Mutational analysis of a minibinder against a bacterial NAD(P)H-binding protein

The target was a bacterial NAD(P)H-binding protein with a PF13460 domain, and the sequence used may represent only one domain. Its binding site comprised a largely hydrophobic strand and the surrounding helices and loops.

Target sequence: MEHLANILANKNTRLLVVGGAGSLYTDESLTTQLFTTPDFPTDYYPIASNAAKGLDVLRKRNDVKWTYVSPAAEFEYDWERKGEYQLAGEVFTVNAEGKSELSYADYAIAMVDEAEKGNHINQRISVLWK

Starting sequence of the 89-residue binder: GKNVFVNAPIKEIDGKPVLMLAIFSKKTNTLIIIEGPYSIKEKVQIGEPLILLLAEDPEEEIKELKELKENLKNLNPEKFDEFVKEVTQ

Backbone model:
């Protein structure tokens, strides 16, 4: 991530990063990330840890137009395109039914909307179904 | 011309191959990097709907994405920097 940020420094090019849900925080204290909790699958630690490090690098960069986009906890290729989503921030969020779910198709809609609108420059956002 | 460009070098992280999938959209001047905790297959699957939404003619770009998956052993990670510099000017 650091090397990529150096290439993109001071350019108008947007950087959108498909992140993981593991770097989301458990609550508004912003101290504990999901991937560091005991319930997180250990087989995913190296990749989840690397993804979280990428976010930490970007947080230090004001000279790159980045947005880091975390999906829902349940994130599935085979799930339908509903054509809708909601946005959240740094804290792991569930809908009114207590679910954090999203299809790859609707995640892509959120990503393209952000690429076109540019509403979350230098921010981490998260995406889930309503 | 072509409005979406794809590159997918492989890096070794902790002894494991990791696909660095990049999608550049010329129309939005946006580089999308697929980094999260995803397998090579999952990263390709995340990239498909992005290309479908971004590309004016997605069939060729999706074919390129699938060919990158098929030809992962032939990817050169040194070309990733050249790709990013070239598409972002």
């Amino acid at each position: 991530m650091e090397h990529l940020a150096n290439i993109l420094a001071n350019k108008n090019t947007r950087l959108l990063v498909v992140g993981g849900a593991g770097s989301l925080y458990t609550d508004e204290s912003l101290t504990t990330q999901l991937f560091t909790t005991p319930d997180f699958p250990t087989d995913y630690y190296p990749i989840a840890s690397n993804a979280a490090k990428g976010l930490d690098v970007l947080r230090k960069r004001n000279d790159v137009k980045w947005t880091y986009v975390s999906p829902a906890a349940e994130f599935e290729y085979d799930w339908e395109r509903k054509g809708e989503y909601q946005l959240a921030g740094e804290v792991f969020t569930v809908n009114a039914e207590g679910k954090s779910e999203l299809s790859y198709a609707d995640y892509a809609i959120a990503m393209v909307d952000e690429a076109e609108k540019g509403n979350h420059i230098n921010q981490r956002i998260s995406v889930l179904w309503k | 011309g072509k409005n979406v460009f794809v590159n997918a070098p492989i890096k070794e992280i902790d002894g494991k191959p990791v696909l660095m999938l990049a999608i550049f959209s010329k129309k939005t001047n946006t580089l999308i990097i697929i980094e999260g905790p995803y397998s090579i297959k999952e990263k390709v699957q995340i990239g498909e709907p992005l290309i479908l939404l971004l590309a004016e003619d997605p069939e060729e770009e999706i074919k390129e994405l699938k060919e990158l998956k098929e030809n992962l052993k032939n990817l050169n990670p040194e070309k990733f920097d050249e790709f990013v510099k070239e598409v972002t000017q």

All structures and binding effects described here were computed, and experiments would be needed to confirm them. In the starting model, the binder's third strand (N29 to I34) paired with target R14 to V18. Its first helix lay against target F75 and the helix spanning Y104 to V112, while its third helix met target H3 to T13. Each trial applied two mutations to the best design so far and was judged against that design.

Trial 1, G36Y with I46V, was predicted to be neutral. In the loop after the third strand, Y36 exchanged glycine's backbone hydrogen bond to target V18 for packing on target N50, and neighbouring residues lost their packing on target G19 and G20. In the first helix, the shorter V46 kept target V18 and Y104 but no longer reached F75.

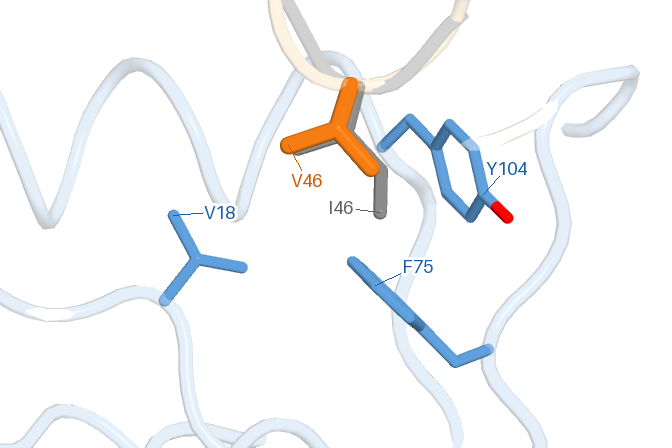
I46V beside target V18, F75 and Y104, with the old side chain gray, the new one orange and target residues blue. Here and below, any dashes link polar atoms that lie close in one sampled model; only those that persist from model to model count as bonds in the text.

In trial 2, E42Y and Q89N left predicted binding essentially unchanged. Glutamate 42 in the first helix had only grazed target Y104, whereas tyrosine packed on the aromatic target residues F75 and Y104. The terminal N89 brushed target K11. Binder E35 gained contact with target M1, but it and G36 lost their backbone bonds to target V18, so gains and losses may have balanced.

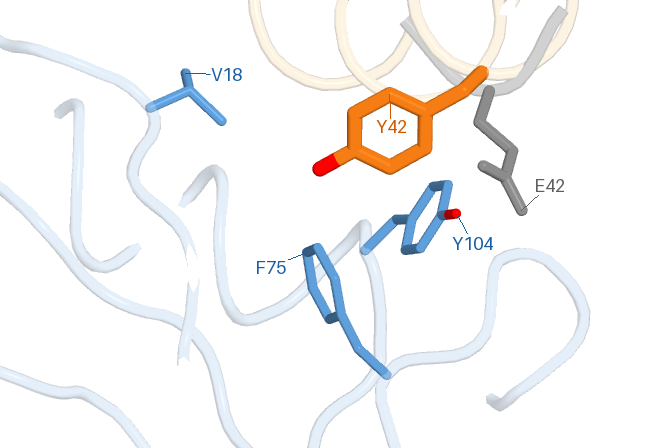
E42Y with target V18, F75 and Y104.

A neutral effect was predicted for D14N and G36S in trial 3. Loop position 14 made no lasting contact before or after. S36 replaced the backbone bond to target V18 with a hydrogen bond to target N50 and packing on A51, suggesting that this loop had several comparable arrangements.

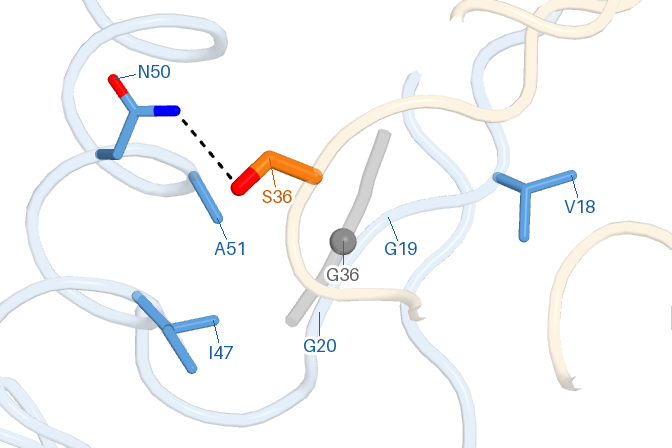
G36S among target V18, I47, N50 and A51.

Trial 4 combined I33S and Y38F and was predicted to impair binding severely. No reliable complex was obtained. Binder I33 had packed on target L4 and L15 while its backbone paired with L16 and V18, and loop residue Y38 had contacted target G19 and F75. Placing a small polar serine in the hydrophobic strand was the more drastic change, although this trial did not separate the two.

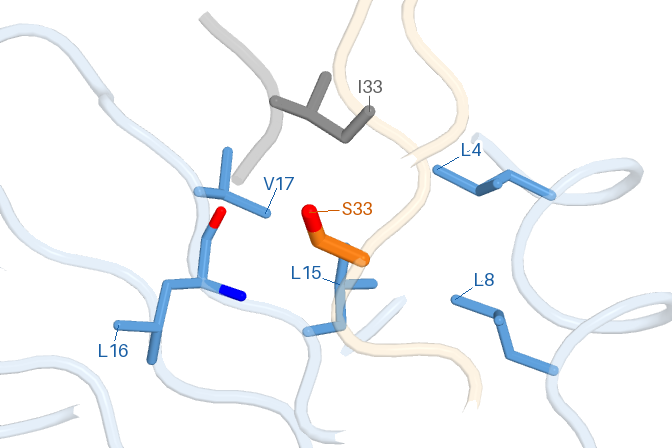
I33S laid onto the earlier design's pose, with target L4, L8 and L15 to V17.

L31T and P37F, in trial 5, were predicted to be strongly deleterious, leaving the binder without a dependable placement. Strand residue L31 had formed backbone bonds to target R14 and L16, and P37 had rested on target G20 and I47. Either the loss of leucine's hydrophobic bulk or the replacement of a rigid loop proline with a large ring could have been responsible.

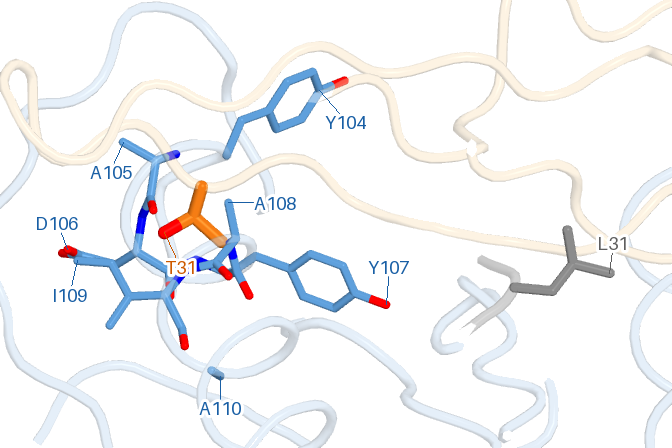
L31T superimposed on the earlier design's pose, with target Y104 to A110.

Trial 6 introduced P9A and L50I, which were predicted to improve binding, and both were carried forward. Position 9 in the first strand made no steady target contact in either form. In the first helix, I50 kept leucine's packing on target A108 but not on M111, and elsewhere binder T88 gained a backbone hydrogen bond to target K11. These contacts did not clearly explain the gain, though removing a proline may have favored the binder's own strand.

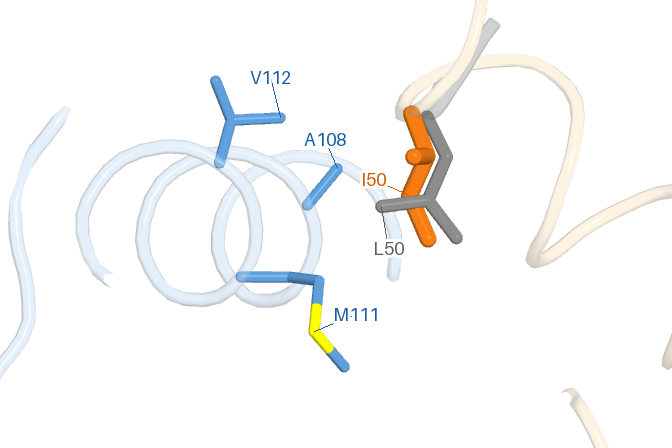
L50I beside target A108, M111 and V112.

For I33W with I46W in trial 7, the prediction was a large impairment of binding, and the complex could not be modelled with confidence. Binder I33 had fitted against target L4 and L15, and I46 against target V18, F75 and Y104. Tryptophan was plausibly too large for at least one of these sites.

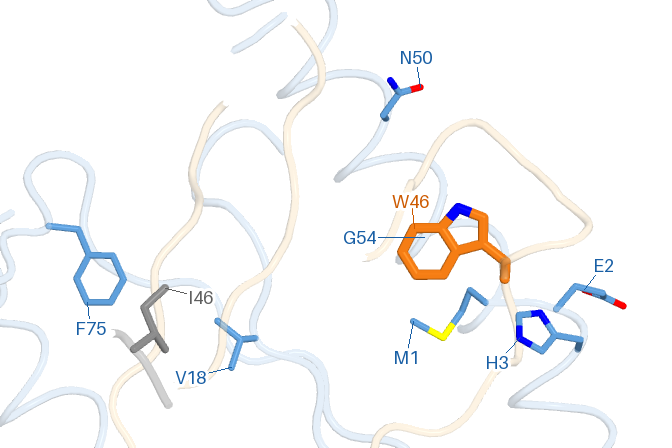
I46W laid onto the earlier design's pose, with target residues including V18, N50 and F75.

Trial 8, Y38H with T88V, was predicted to make little difference. H38 lost tyrosine's hydrogen bond to the target G19 backbone and only skimmed the nearby surface. In the third helix, V88 lost the hydrogen bonds to target K11 but packed on L8, K11 and T13, perhaps because valine resembles threonine in shape.

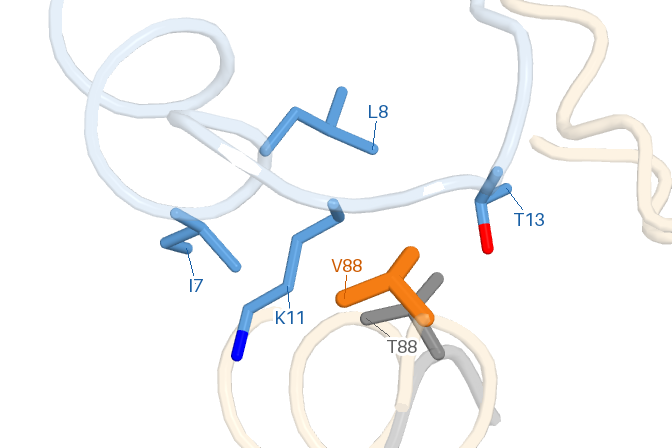
T88V with target I7, L8, K11 and T13.

In trial 9, D14N and F24S were predicted to be highly deleterious, and no credible binding mode emerged. Binder D14 and F24 had made only glancing contact with target N50 and T13, respectively. Since D14N had been tolerated in trial 3, suspicion fell on F24S, which may have removed hydrophobic support for the binder's fold from its second strand.

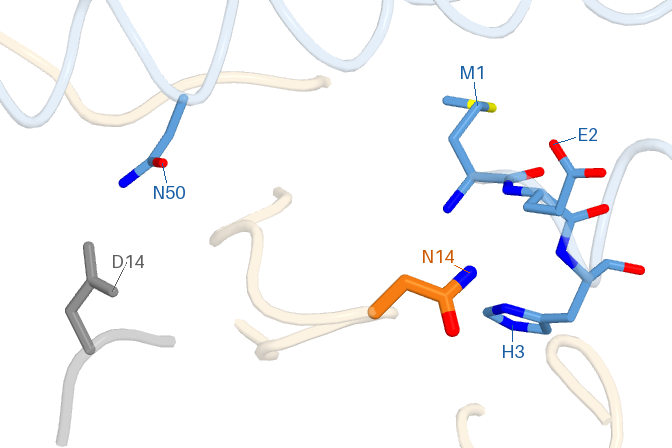
D14N placed on the earlier design's pose, with target M1 to H3 and N50.

Trial 10 paired K27A with L31Y and was predicted to impair binding greatly. The binder's position became uncertain. Loop residue K27 had lacked a stable contact, whereas L31 had packed on target L8 within the paired strand. Together with trial 5, this suggested that position 31 suited leucine better than a smaller polar or larger aromatic residue, though neither was tested alone.

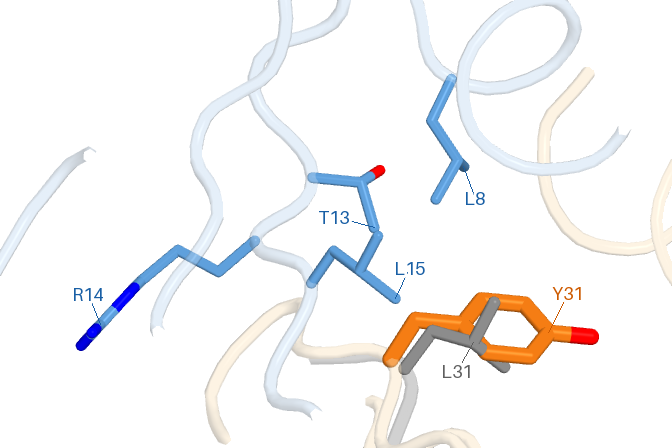
L31Y beside target L8, T13, R14 and L15.

I46L and D81E were predicted to be neutral in trial 11. L46 retained packing on target V18, F75 and Y104 and added Y107. In the third helix, E81 preserved aspartate's hydrogen bond to target H3 and its packing on I7. Both mutations conserved the original chemistry, which probably explained their tolerance.

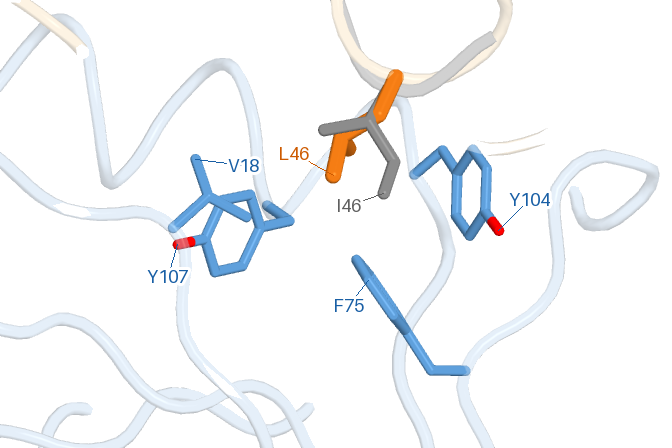
I46L among target V18, F75, Y104 and Y107.

Trial 12, E48K with F80H, was predicted to be deleterious. E48 in the first helix had lightly touched target Y77, and F80 in the third had lightly touched target L4, but neither replacement held a contact. Such marginal losses explained little, and the charge reversal or poorer packing within the binder may have mattered more.

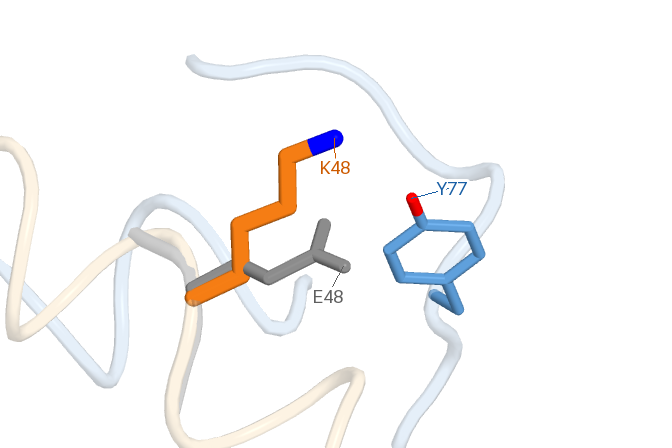
E48K with target Y77.

K43S and K69Y, tested in trial 13, were predicted to be beneficial and joined P9A and L50I in the best design so far. These positions, in the first and second helices, had no persistent target contact before or after. Binder I46 gained packing on target Y107, while E35 and G36 lost their backbone bonds to target V18. The benefit was presumably indirect and could not be assigned to either mutation.

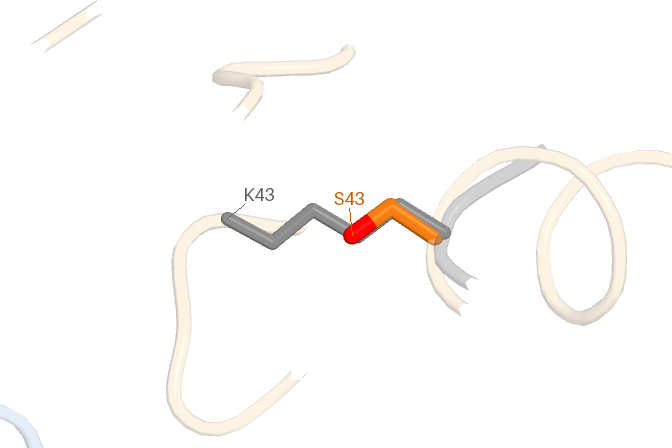
K43S, with no target residue near enough to be drawn.

Trial 14 made Y38F and the reversion I50L, with no appreciable change in predicted binding. Lacking the hydroxyl, F38 lost the hydrogen bond to target G19 but packed on V18, G19 and F75. L50 contacted target A108 and M111, as I50 by then did. This tolerance pointed to I33S as the likelier cause of the loss in trial 4, and to P9A for the gain in trial 6.

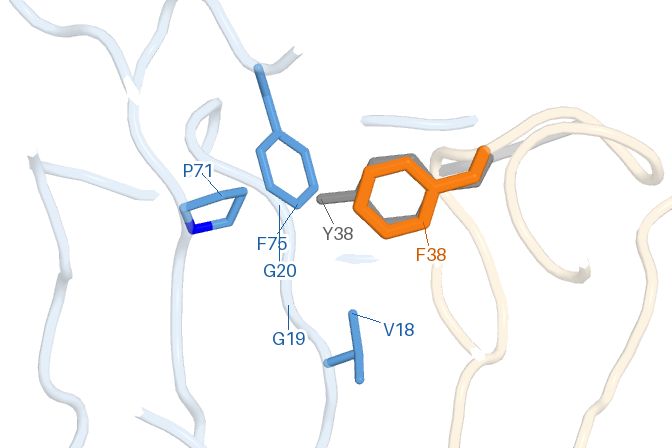
Y38F with target V18, G19, G20, P71 and F75.

In trial 15, P37L and T88P were predicted to impair binding sharply, and no trustworthy complex resulted. Binder P37 had packed on target G20, I47 and A51, while T88 had packed on target L8 and T13 and hydrogen-bonded to K11. Removing proline may have loosened the loop, and introducing it may have distorted the end of the third helix.

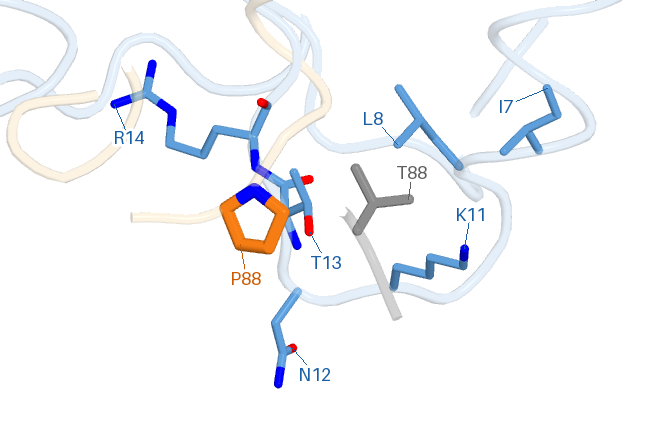
T88P laid onto the earlier design's pose, with target I7, L8 and K11 to R14.

Trial 16 brought together K16T and I32E, which were predicted to be very deleterious and left the bound arrangement unresolved. K16 in the second strand had merely brushed target I47, whereas I32 in the third had packed on target M111. The cost of burying a carboxylate against that nonpolar surface was the more plausible explanation.

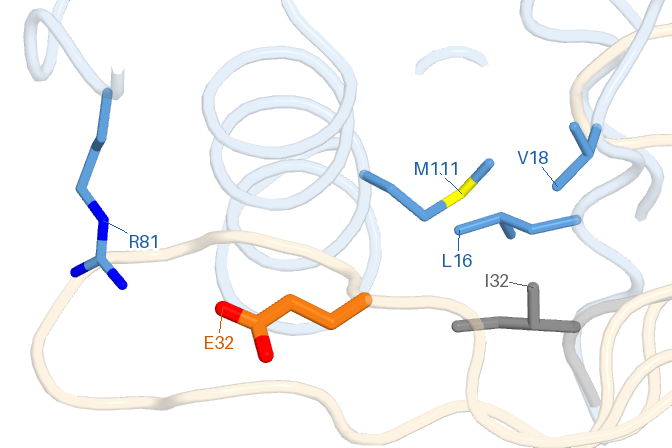
I32E superimposed on the earlier design's pose, with target L16, V18, R81 and M111.

For D14V and Y38F in trial 17, the predicted effect was neutral. V14 packed on target P46 just as aspartate had. F38 again gave up the hydrogen bond to target G19 while packing on V18, G19 and F75, further suggesting that the hydroxyl was dispensable.

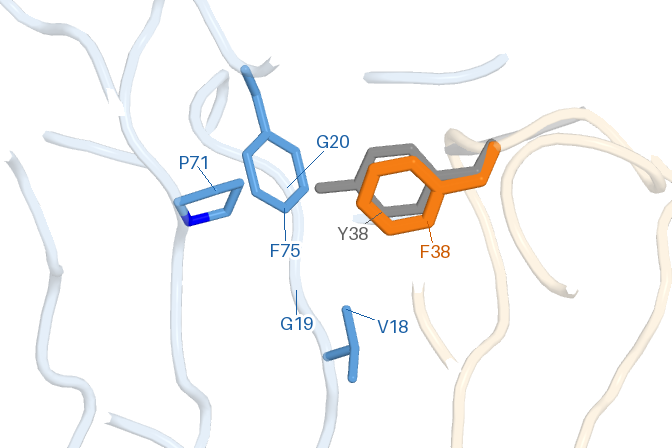
Y38F beside target V18, G19, G20, P71 and F75.

Trial 18, N29I with E35I, was predicted to be severely deleterious, and the binder could not be placed reliably. At the start of the third strand, N29 had hydrogen-bonded to target T13 and paired with the R14 backbone, while loop residue E35 had only grazed target M1 and L4. Isoleucine's side chain cannot form hydrogen bonds, so the loss of a polar anchor at position 29 was a reasonable but unproven cause.

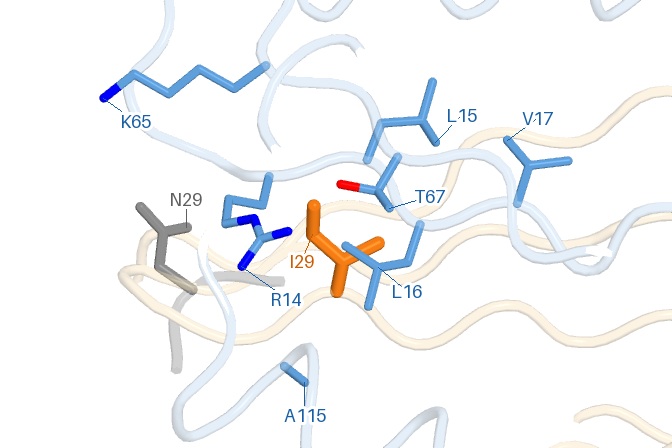
N29I placed on the earlier design's pose, with target R14 to V17, K65, T67 and A115.

The best design overall came from trial 13 and carried P9A, K43S, L50I and K69Y. It was predicted to bind far better than the starting design, and its interface was modelled with confidence.

Final sequence: GKNVFVNAAIKEIDGKPVLMLAIFSKKTNTLIIIEGPYSIKESVQIGEPIILLLAEDPEEEIKELKELYENLKNLNPEKFDEFVKEVTQ

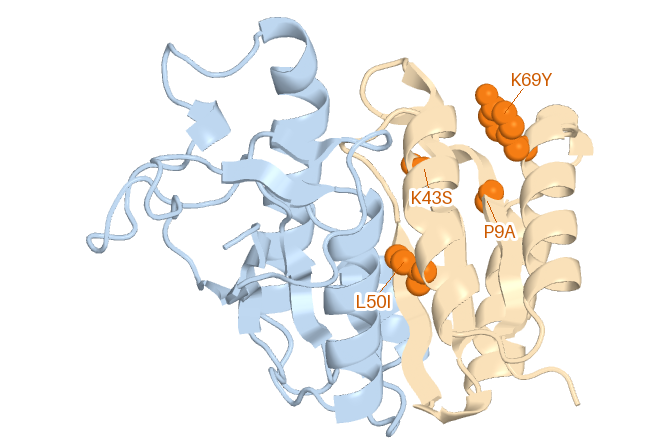
The whole final complex, with the target pale blue, the binder pale orange and side chains that differ from the start as orange spheres.

Taken together, the predictions favored a binder that paired a strand with target R14 to V18, presenting asparagine at position 29 and aliphatic side chains at 31 to 33. In the following loop, they favored keeping P37 and accepted tyrosine, phenylalanine or histidine at 38. The first helix covered the hydrophobic surface around target F75 and Y104 to V112, using isoleucine, leucine or valine at 46 and isoleucine or leucine at 50, alongside the unvaried P49, L53 and L54. The third helix offered an acidic residue at 81 to target H3, V84 to target L4 and I7, and threonine or valine at 88 to target L8 and T13.

The predicted gains left this interface chemistry intact and came with mutations mostly outside the contact surface. Although paired mutations made individual attribution uncertain, the predictions argued against polar, charged or bulky aromatic residues at binder positions 31 to 33, tryptophan at 46, proline at 88, the combination of E48K and F80H, and the loss of F24, N29 or P37.